Design review of an antibody Fv against a Mycobacteroides acyl carrier protein

Target, the acyl carrier protein from Mycobacteroides: MNSGNGTVHGVHEIIRGLAPLRRDEIATTDRIIDDLGYDSVRAVELCVVLEMEFELRPITETEAIGMRTVGDVVGLVLERIASSSNDECLS

Starting Fv: VH: EVQLVESGGDLVKPGGSLKLSCAASGFTLSDYQMSWVRQTPDKRLEWVATILRSGSRTYYPDTVKGRFTISRDNAKNTLYLQMSSLKSEDTAMYYCTRHPRIYPPNGDNGDYWGQGTSVTVSS VL: NIMMTQSPSSLAVSAGEKVTMNCKSSQSDQGNWSWTMRIAWYQQKPGQSPKLLIYWASRRASGVPDRFTGSGSGTDFTLTISSVQTEDLAVYYCHQSPSPEYPTFGGGTKLEIK

The predicted pose of the binder on its target:
């Protein structure tokens, strides 16, 4: 599977779909709370969806707090996928 | 059209073994998390196994752990449930399920269940 | 283990009536990071396999009519059918899947149409 092309778009679609403040498009600089209107419940939902969709290791509360912008979320997901895909052909 | 077709259900004696199959068509099996869920004669639903899209991680409840193994063959687009040390309480209709992908881009992200295959464990 | 208790176990109504059914989790605190919000509802019509209606407590699955509404939080969840149709005759199951733990189903609520 090609890992790069769809992942960024997938993360953006998830962030946009869950955002309380609807936007036609979102930018990497958009702030999760201040620009998109996320609250604590939606932040938990975002993390759970990202974990399931990209089969990530659990995102900790500390890591979630550090996801201040759309770009921060994309960066976390890409980092986790890169480390997983190199290691995980194992059962 | 998405289809899941289970087979391999049978009448077996306690302590026996059985391997169930679930043939998938209309989608690529490895793109989805897949599970086996059973429905006991009293109509209760009980999850029995899950395999992640990567295939590297599997999960089981304690009631079947060590006795059941979920696996798949991506080349055949087929999911399996190997059951051993069968007990009377394993008697159920066994369903193969495809987990939904909740944030669909355009496309088929629906939940699907097969029609089930019946397993009876009786002396 | 997390137990899901549904009520009522069965009910019968006329077409066009509103129904509400309930699901209660025996949920103990699963940790500090509220990840246990994965509540779903399934519909099983006679002779058919279960079908997903509602996920994440309140989101309708694709193709599910607007008359089906899920709500609730914490340990208490409801499924409401605003105007029951004859084709809604089914058993309805709630489902919880707290990652990485045990997904569990409720015992079901059987809906009959008079």
């Amino acid at each position: 599977m090609n890992s790069g092309n769809g992942t960024v778009h997938g993360v953006h679609e998830i962030i946009r779909g869950l955002a309380p403040l609807r936007r036609d498009e979102i930018a990497t600089t958009d702030r999760i709370i201040d620009d998109l209107g996320y609250d604590s419940v939606r932040a938990v939902e975002l993390c759970v969806v990202l974990e399931m969709e990209f089969e990530l290791r659990p995102i900790t509360e500390t890591e979630a707090i550090g996801m201040r912008t759309v770009g921060d979320v994309v960066g976390l997901v890409l980092e986790r996928i890169a480390s997983s895909s190199n290691d995980e052909c194992l059962s | 059209e998405v289809q899941l077709v289970e087979s391999g259900g049978d009448l077996v004696k306690p302590g026996g073994s059985l391997k169930l199959s679930c043939a998938a068509s209309g989608f690529t099996l490895s793109d989805y998390q897949m599970s086996w869920v059973r429905q006991t004669p009293d109509k209760r639903l009980e999850w029995v196994a899950t395999i992640l899209r990567s295939g590297s991680r599997t999960y089981y409840p304690d009631t079947v752990k060590g006795r059941f193994t979920i696996s798949r063959d991506n080349a055949k687009n087929t999911l399996y449930l190997q059951m051993s040390s069968l007990k009377s309480e394993d008697t159920a209709m066994y369903y193969c399920t495809r987990h939904p992908r909740i944030y669909p881009p355009n496309g088929d992200n629906g939940d699907y269940w097969g029609q089930g295959t019946s397993v009876t464990v009786s002396s | 283990n997390i137990m899901m208790t549904q009520s009522p176990s069965s009910l019968a109504v006329s077409a066009g009536e509103k129904v509400t059914m309930n699901c209660k989790s025996s949920q103990s605190d699963q940790g500090n990071w509220s990840w246990t919000m994965r509540i779903a509802w399934y519909q099983q019509k006679p002779g058919q396999s279960p079908k997903l209606l509602i996920y994440w407590a309140s989101r309708r699955a694709s193709g599910v009519p607007d008359r089906f509404t899920g709500s609730g939080s914490g340990t208490d969840f409801t499924l409401t059918i605003s105007s029951v149709q004859t084709e809604d005759l089914a058993v309805y199951y709630c489902h919880q899947s707290p990652s990485p733990e045990y997904p569990t189903f409720g015992g079901g609520t059987k809906l009959e149409i008079k």

The site centred on a target helix that mixed hydrophobic side chains (Val44, Cys47, Val48, Val49, Met52) with acidic ones (Glu45, Glu51, Glu53), and on the following loop from Glu55 to Thr60. Binder residues carry H: for the heavy chain or L: for the light chain, and unprefixed residues belong to the target. Numbering is sequential along each chain and follows no antibody scheme.

At the start, L:Trp33 and L:Trp56 lay against the helix, and L:Arg59 paired with Glu45. CDR-H2 gathered around Glu55, while in CDR-H3, H:Arg101 formed a salt bridge with Glu53 and H:Tyr103 rested on Ile14. All structures and binding effects described here were computed, and none was measured. Each variant was built from and compared with the best design up to that point, called the reference.

1. L:W33I replaced the CDR-L1 tryptophan that lay against Val44, Cys47, Glu61 and Ala64. The mutation was expected to make little difference, and the starting design remained the reference. Isoleucine kept Val44 and Cys47 and made a backbone hydrogen bond with Ile59, while its neighbours reached Pro58 and Glu51. These gains may have offset the loss of the large ring.

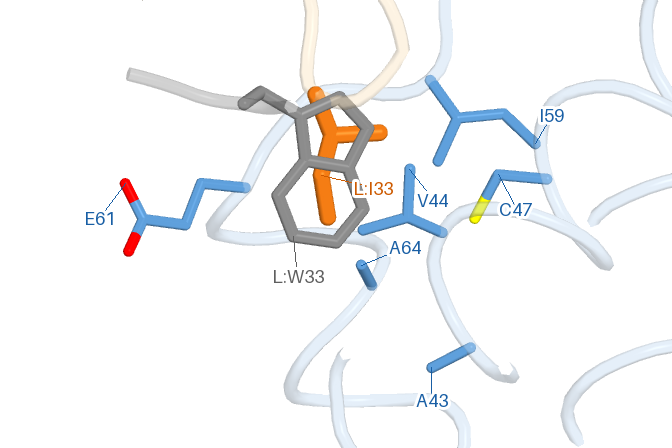
L:W33I beside Val44, Cys47, Ile59, Glu61 and Ala64, with the old side chain gray, the new one orange and target residues blue. Only one of the repeated predictions is pictured each time, with dashes for its possible hydrogen bonds; the text follows the consensus of the predictions, so the two can differ.

2. L:M37K and L:R38Y changed adjacent CDR-L1 residues, the methionine grazing Val41 and Glu45 and the arginine grazing Val48. Together they were expected to hurt. The variant could not be placed reliably on the target, so no contacts explained the result. A lysine charge beside the valines may have been costly, but neither mutation was tried alone.

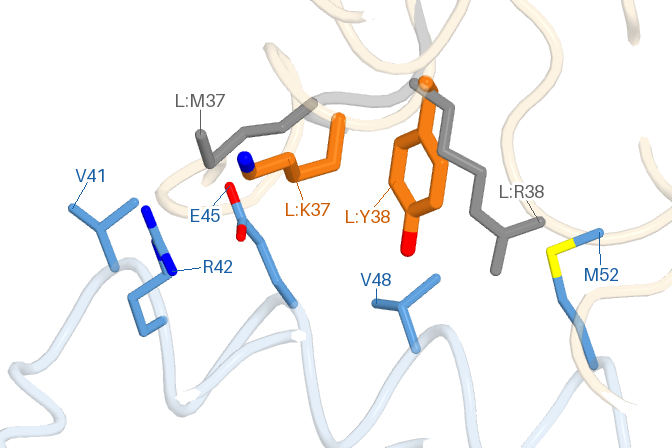
L:M37K and L:R38Y, overlaid on the earlier design's pose, near Val41, Glu45 and Val48.

3. L:P100M altered a CDR-L3 proline that had no consistent contact with the target. It was expected to help, and the variant became the reference. Methionine only brushed Glu55, but H:Gln33 settled against Glu55 and L:Met37 against Glu45, while H:Ser54 lost its backbone hydrogen bond to Glu55. Removing proline's backbone constraint perhaps let the surrounding loops seat better.

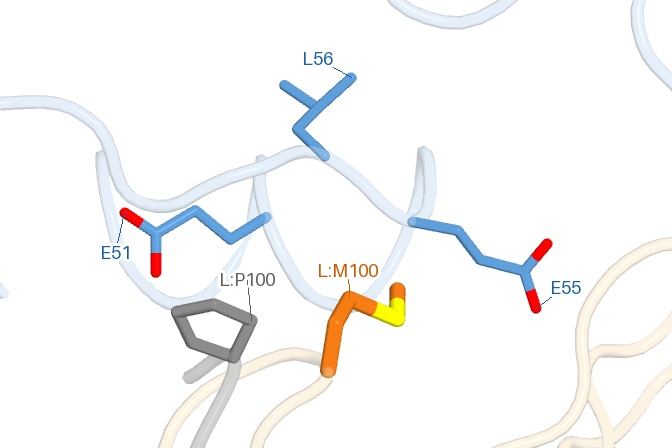
L:P100M near Glu51, Glu55 and Leu56, with the old binder overlaid on the new pose.

4. H:P100M replaced a CDR-H3 proline at the edge of Met52, and L:M37L replaced the methionine lying on Val44, Glu45 and Val48. The pair was expected to help, and both were carried forward. Each new residue kept its predecessor's contacts; H:Ile102 gained Val49, and H:Gln33 left Glu55. Better hydrophobic packing along the helix was a plausible cause, though the credit could not be divided.

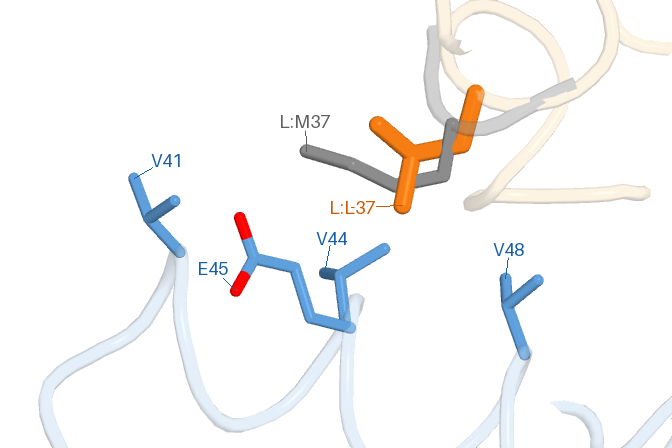
L:M37L with Val41, Val44, Glu45 and Val48.

5. L:S34Y enlarged a CDR-L1 serine that lightly touched Val44 and Val48, while L:R59S removed the CDR-L2 arginine paired with Glu45. This combination was expected to hurt. Tyrosine packed against Val44, Cys47, Val48 and Ile59 and hydrogen-bonded to Glu51 and the Ile59 backbone, but L:Ser59 made no lasting contact. The lost salt bridge may have outweighed those gains, or the ring itself may have fitted poorly.

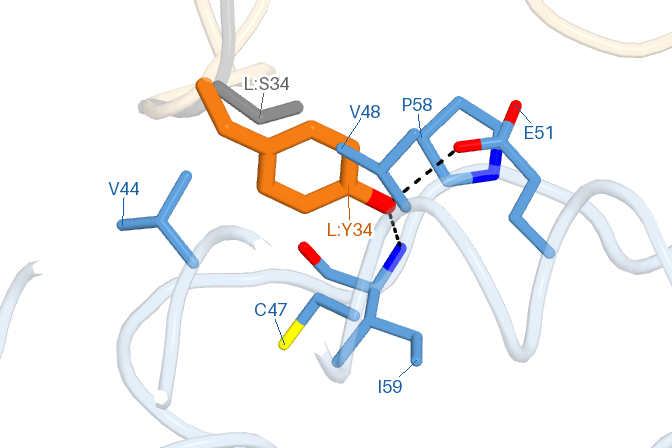
L:S34Y among Val44, Cys47, Val48, Glu51 and Ile59.

6. H:R53E reversed a charge in CDR-H2. The arginine had hydrogen-bonded to the backbones of Met52 and Glu53 and held Glu55 through packing, a backbone hydrogen bond and a salt bridge. The reversal was expected to hurt badly. No dependable pose emerged, probably because a carboxylate would be repelled by Glu53 and Glu55 and could not donate hydrogen bonds to backbone carbonyls.

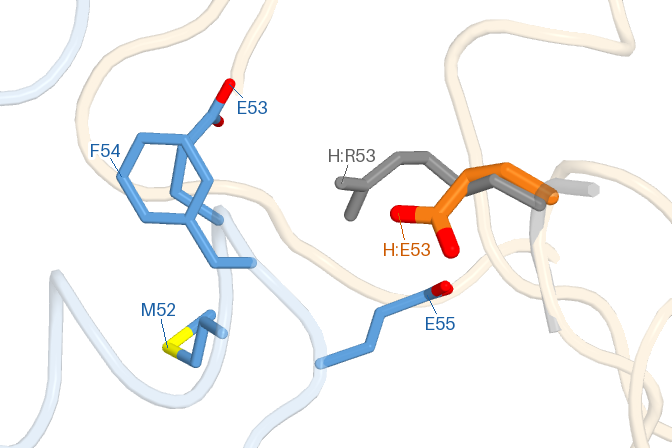
H:R53E, overlaid on the earlier design's pose, beside Met52, Glu53 and Glu55.

7. H:R53A cut the same arginine, with its bonds to Met52, Glu53 and Glu55, back to a methyl group. The truncation was expected to hurt. Alanine retained only the backbone hydrogen bond to Glu55, and H:Ser56 lost its bond to Glu88. New hydrogen bonds from H:Ser54 to Glu55 and from H:Tyr103 to Glu53 apparently could not replace the guanidinium group.

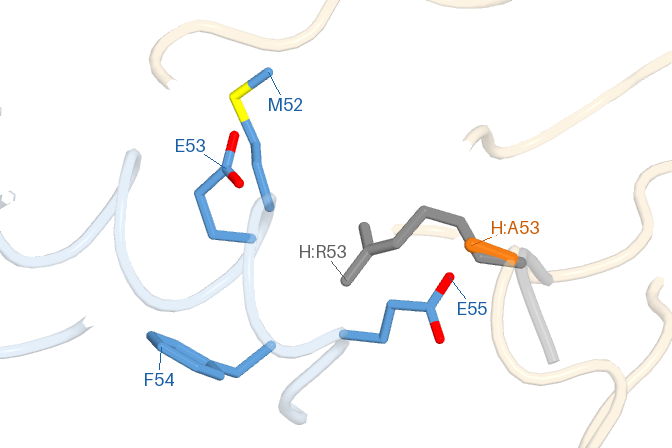
H:R53A next to Met52, Glu53, Phe54 and Glu55.

8. L:N32L and L:S99T changed two residues near Pro58, which the CDR-L1 asparagine skimmed and the CDR-L3 serine packed against. The mutations were expected to hurt and were dropped. Leucine made fuller contact with Pro58, while threonine moved to Glu51 and Glu55. The contacts offered no clear explanation.

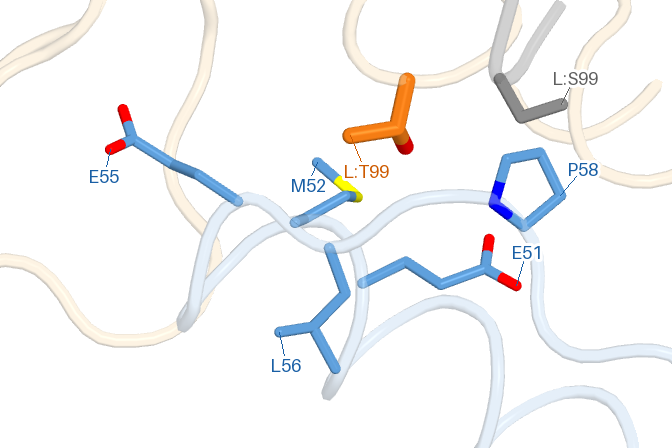
L:S99T with Glu51, Glu55 and Pro58.

9. H:L52H changed the CDR-H2 leucine resting on Glu55, and L:L37I changed the leucine covering Val44, Glu45 and Val48. The expected effect was to hurt binding. Histidine stayed on Glu55, but isoleucine lost Val48, which L:Arg38 picked up. H:Ile102 also left Met52, and L:Arg59 approached the like-charged Arg42. Either mutation could have shifted the fit along the helix.

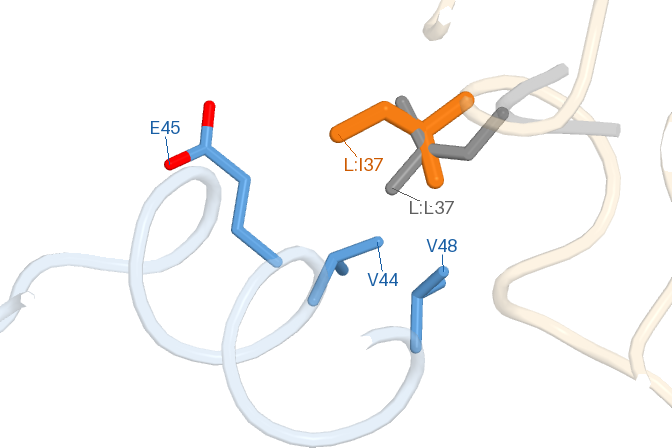
L:L37I beside Val44, Glu45 and Val48.

10. L:S34I put a branched hydrophobic residue in place of the serine that grazed Val44 and Val48. On its own, it was expected to hurt. Isoleucine reached Cys47, but H:Ile102 lost Met52 and L:Arg59 drew close to Arg42. Extra bulk here seemed to buy a local contact at the expense of the wider interface.

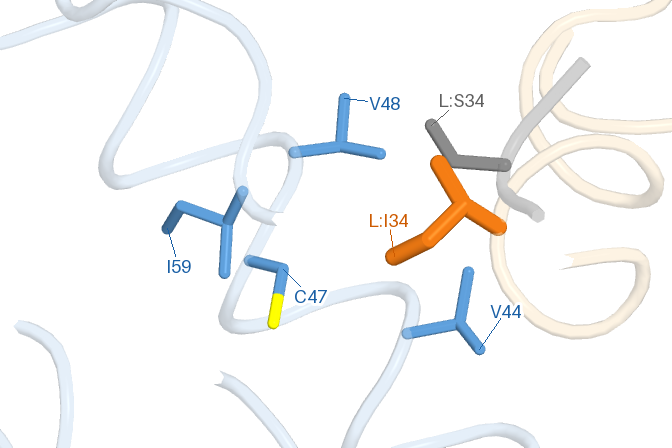
L:S34I near Val44, Cys47, Val48 and Ile59.

11. H:R53F and L:S99W put aromatic rings in place of the arginine bonded to Met52, Glu53 and Glu55 and the serine against Pro58. Jointly they were expected to hurt. Phenylalanine lay on Glu53 and Glu55 but lacked the salt bridge and the bonds to the Met52 and Glu53 backbones. Tryptophan spread over Glu51, Met52, Glu55 and Pro58 and bonded to the Leu56 backbone. The added packing probably failed to make up for arginine's polar interactions.

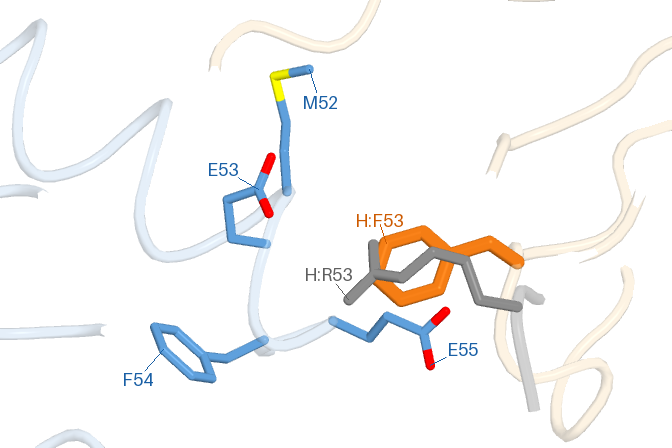
H:R53F alongside Met52, Glu53, Phe54 and Glu55.

12. H:L52T and H:S56D changed two CDR-H2 residues, the leucine on Glu55 and the serine hydrogen-bonded to Glu88. These were expected to help, making this variant the new reference. Threonine still touched Glu55, whereas aspartate had no stable partner on the target. H:Gln33 gained a hydrogen bond to Glu55, H:Arg57 packed against Ser84, and H:Tyr103 against Glu53. The benefit may have come through these other residues, and neither mutation was isolated.

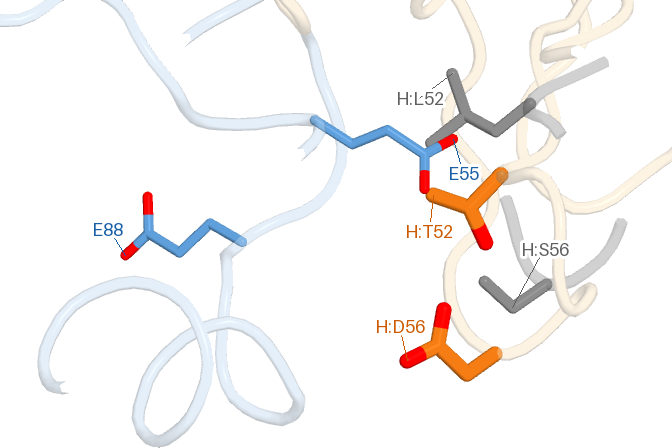
H:L52T and H:S56D with Glu55 and Glu88.

13. L:W56Y exchanged the CDR-L2 tryptophan spanning Glu45, Val48 and Val49 for a smaller aromatic residue. The exchange was expected to hurt. Tyrosine reached only Val48, and H:Arg53 lost its bond to the Met52 backbone. The broader indole likely covered this face of the helix better than a single ring could.

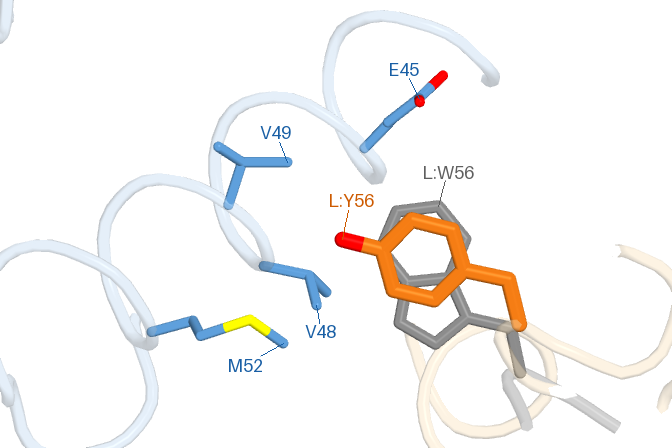
L:W56Y facing Glu45, Val48, Val49 and Met52.

14. H:Y59R replaced a CDR-H2 tyrosine in slight contact with Glu88, and L:M100Y replaced the methionine that by now lay against Glu55 and Leu56. Combined, they were expected to hurt. Arginine merely brushed Leu90, the new tyrosine found no consistent contact, and H:Gln33 lost its bond to Glu55. A rigid ring may have been unable to follow methionine's path, although the heavy-chain mutation could also have contributed.

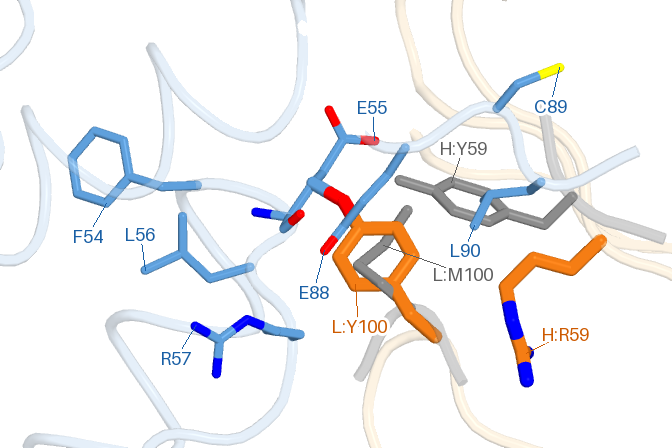
H:Y59R and L:M100Y near Glu55, Leu56, Glu88 and Leu90.

15. L:Q30N shortened a CDR-L1 glutamine that just reached Pro58, and L:W56Y again replaced the tryptophan on Glu45, Val48 and Val49. This pairing was expected to hurt. Asparagine made no stable contact, and tyrosine again kept only Val48. Since L:W56Y had been unfavorable alone, it could account for the result, leaving the effect of L:Q30N unknown.

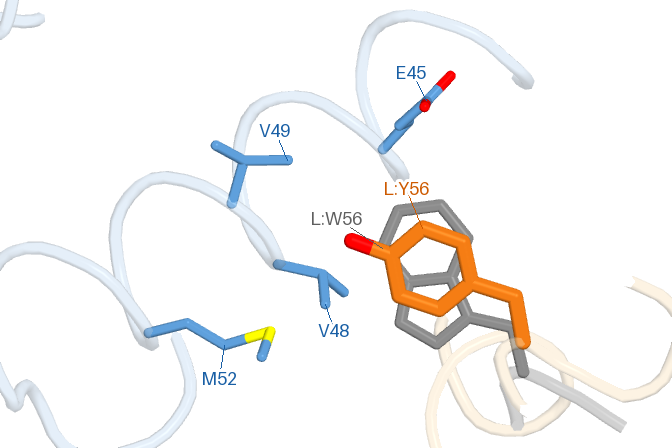
L:W56Y with Glu45, Val48, Val49 and Met52.

16. L:L37V shortened the leucine on Val44, Glu45 and Val48, while L:M100L replaced the methionine on Glu55 and Leu56. Taken together, the changes were expected to hurt. Valine lost Glu45 and the new leucine lost Leu56, though H:Gln33 added packing against Glu55. Reduced reach at either position was a likely cause.

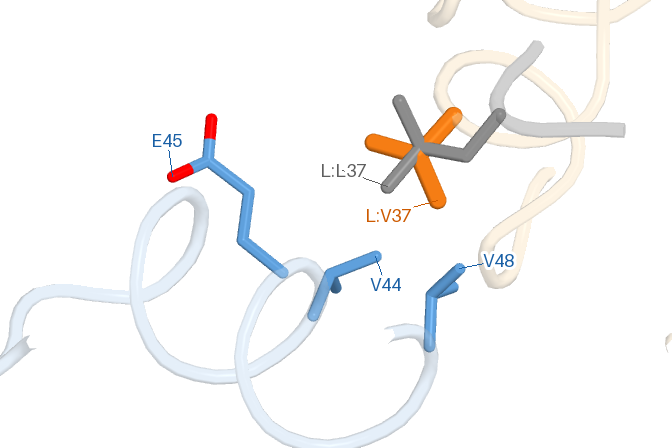
L:L37V next to Val44, Glu45 and Val48.

17. H:R53G and L:R38T removed two arginines, the first bonded to Met52, Glu53 and Glu55 and the second now in a salt bridge with Glu51. Their removal was expected to hurt severely. The model gave no trustworthy placement from which to read new contacts. Losing two positive partners for an acidic surface was the probable cause, and glycine may also have loosened CDR-H2.

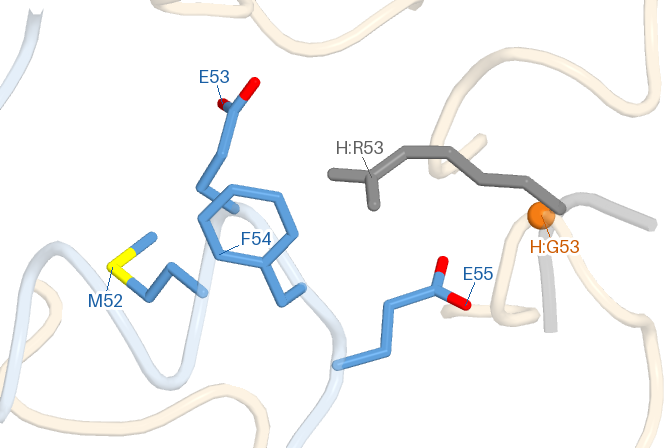
H:R53G with Met52, Glu53, Phe54 and Glu55.

18. H:T52H enlarged the threonine on Glu55, and L:S34F enlarged the serine at the fringe of Val44 and Val48. The two were expected to hurt by a wide margin. Histidine kept Glu55, while phenylalanine lay on Ile59, Thr60 and Glu61. Glu55 lost both its hydrogen bond with H:Gln33 and its salt bridge with H:Arg53, and H:Arg57 no longer packed against Ser84. Bulk at either position may have disrupted this network.

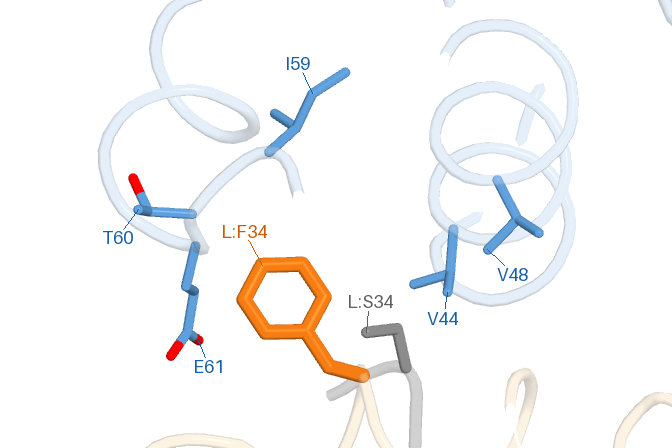
L:S34F near Val44, Val48, Ile59, Thr60 and Glu61.

The best design overall was variant 12: VH: EVQLVESGGDLVKPGGSLKLSCAASGFTLSDYQMSWVRQTPDKRLEWVATITRSGDRTYYPDTVKGRFTISRDNAKNTLYLQMSSLKSEDTAMYYCTRHMRIYPPNGDNGDYWGQGTSVTVSS VL: NIMMTQSPSSLAVSAGEKVTMNCKSSQSDQGNWSWTLRIAWYQQKPGQSPKLLIYWASRRASGVPDRFTGSGSGTDFTLTISSVQTEDLAVYYCHQSPSMEYPTFGGGTKLEIK

It carried H:L52T, H:S56D, H:P100M, L:M37L and L:P100M. Its predicted binding was far better than that of the starting Fv, and its interface was modelled with confidence.

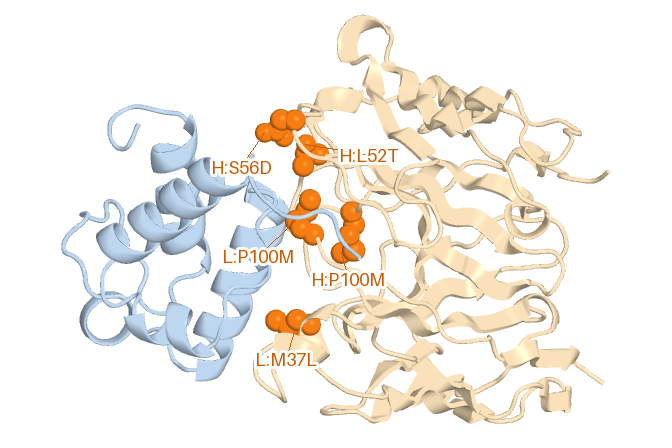
The whole final complex, with the target pale blue, the binder pale orange and side chains that differ from the start as orange spheres.

The predictions favored a binder that met the target's glutamates with arginines. The clearest case was H:Arg53, which combined a salt bridge to Glu55 with hydrogen bonds to the backbone at the end of the helix; every variant that replaced it fared worse. H:Gln33, H:Thr52 and H:Arg57 completed the network around Glu55. H:Arg101 paired with Glu53 and L:Arg38 with Glu51, although the former was never mutated and the latter never alone.

On the hydrophobic part of the site, they favored a broad aromatic side chain at L:Trp56, leucine at L:37 across Val44, Glu45 and Val48, and a long, flexible methionine at L:100 reaching Glu55 and Leu56. The support for that leucine came only from paired mutations. H:Ile102 covered Val49 and Met52, while L:Trp33, despite its many contacts, tolerated isoleucine in the starting design.

The predictions argued most strongly against an acidic residue at H:53, and also against a smaller ring at L:56 and bulk at L:34. Histidine at H:52 and larger residues at L:99 appeared only in unfavorable pairs and so warranted caution. Added local contact often failed to pay, and the favored designs preserved both the packing along the helix and the polar bonds around Glu55.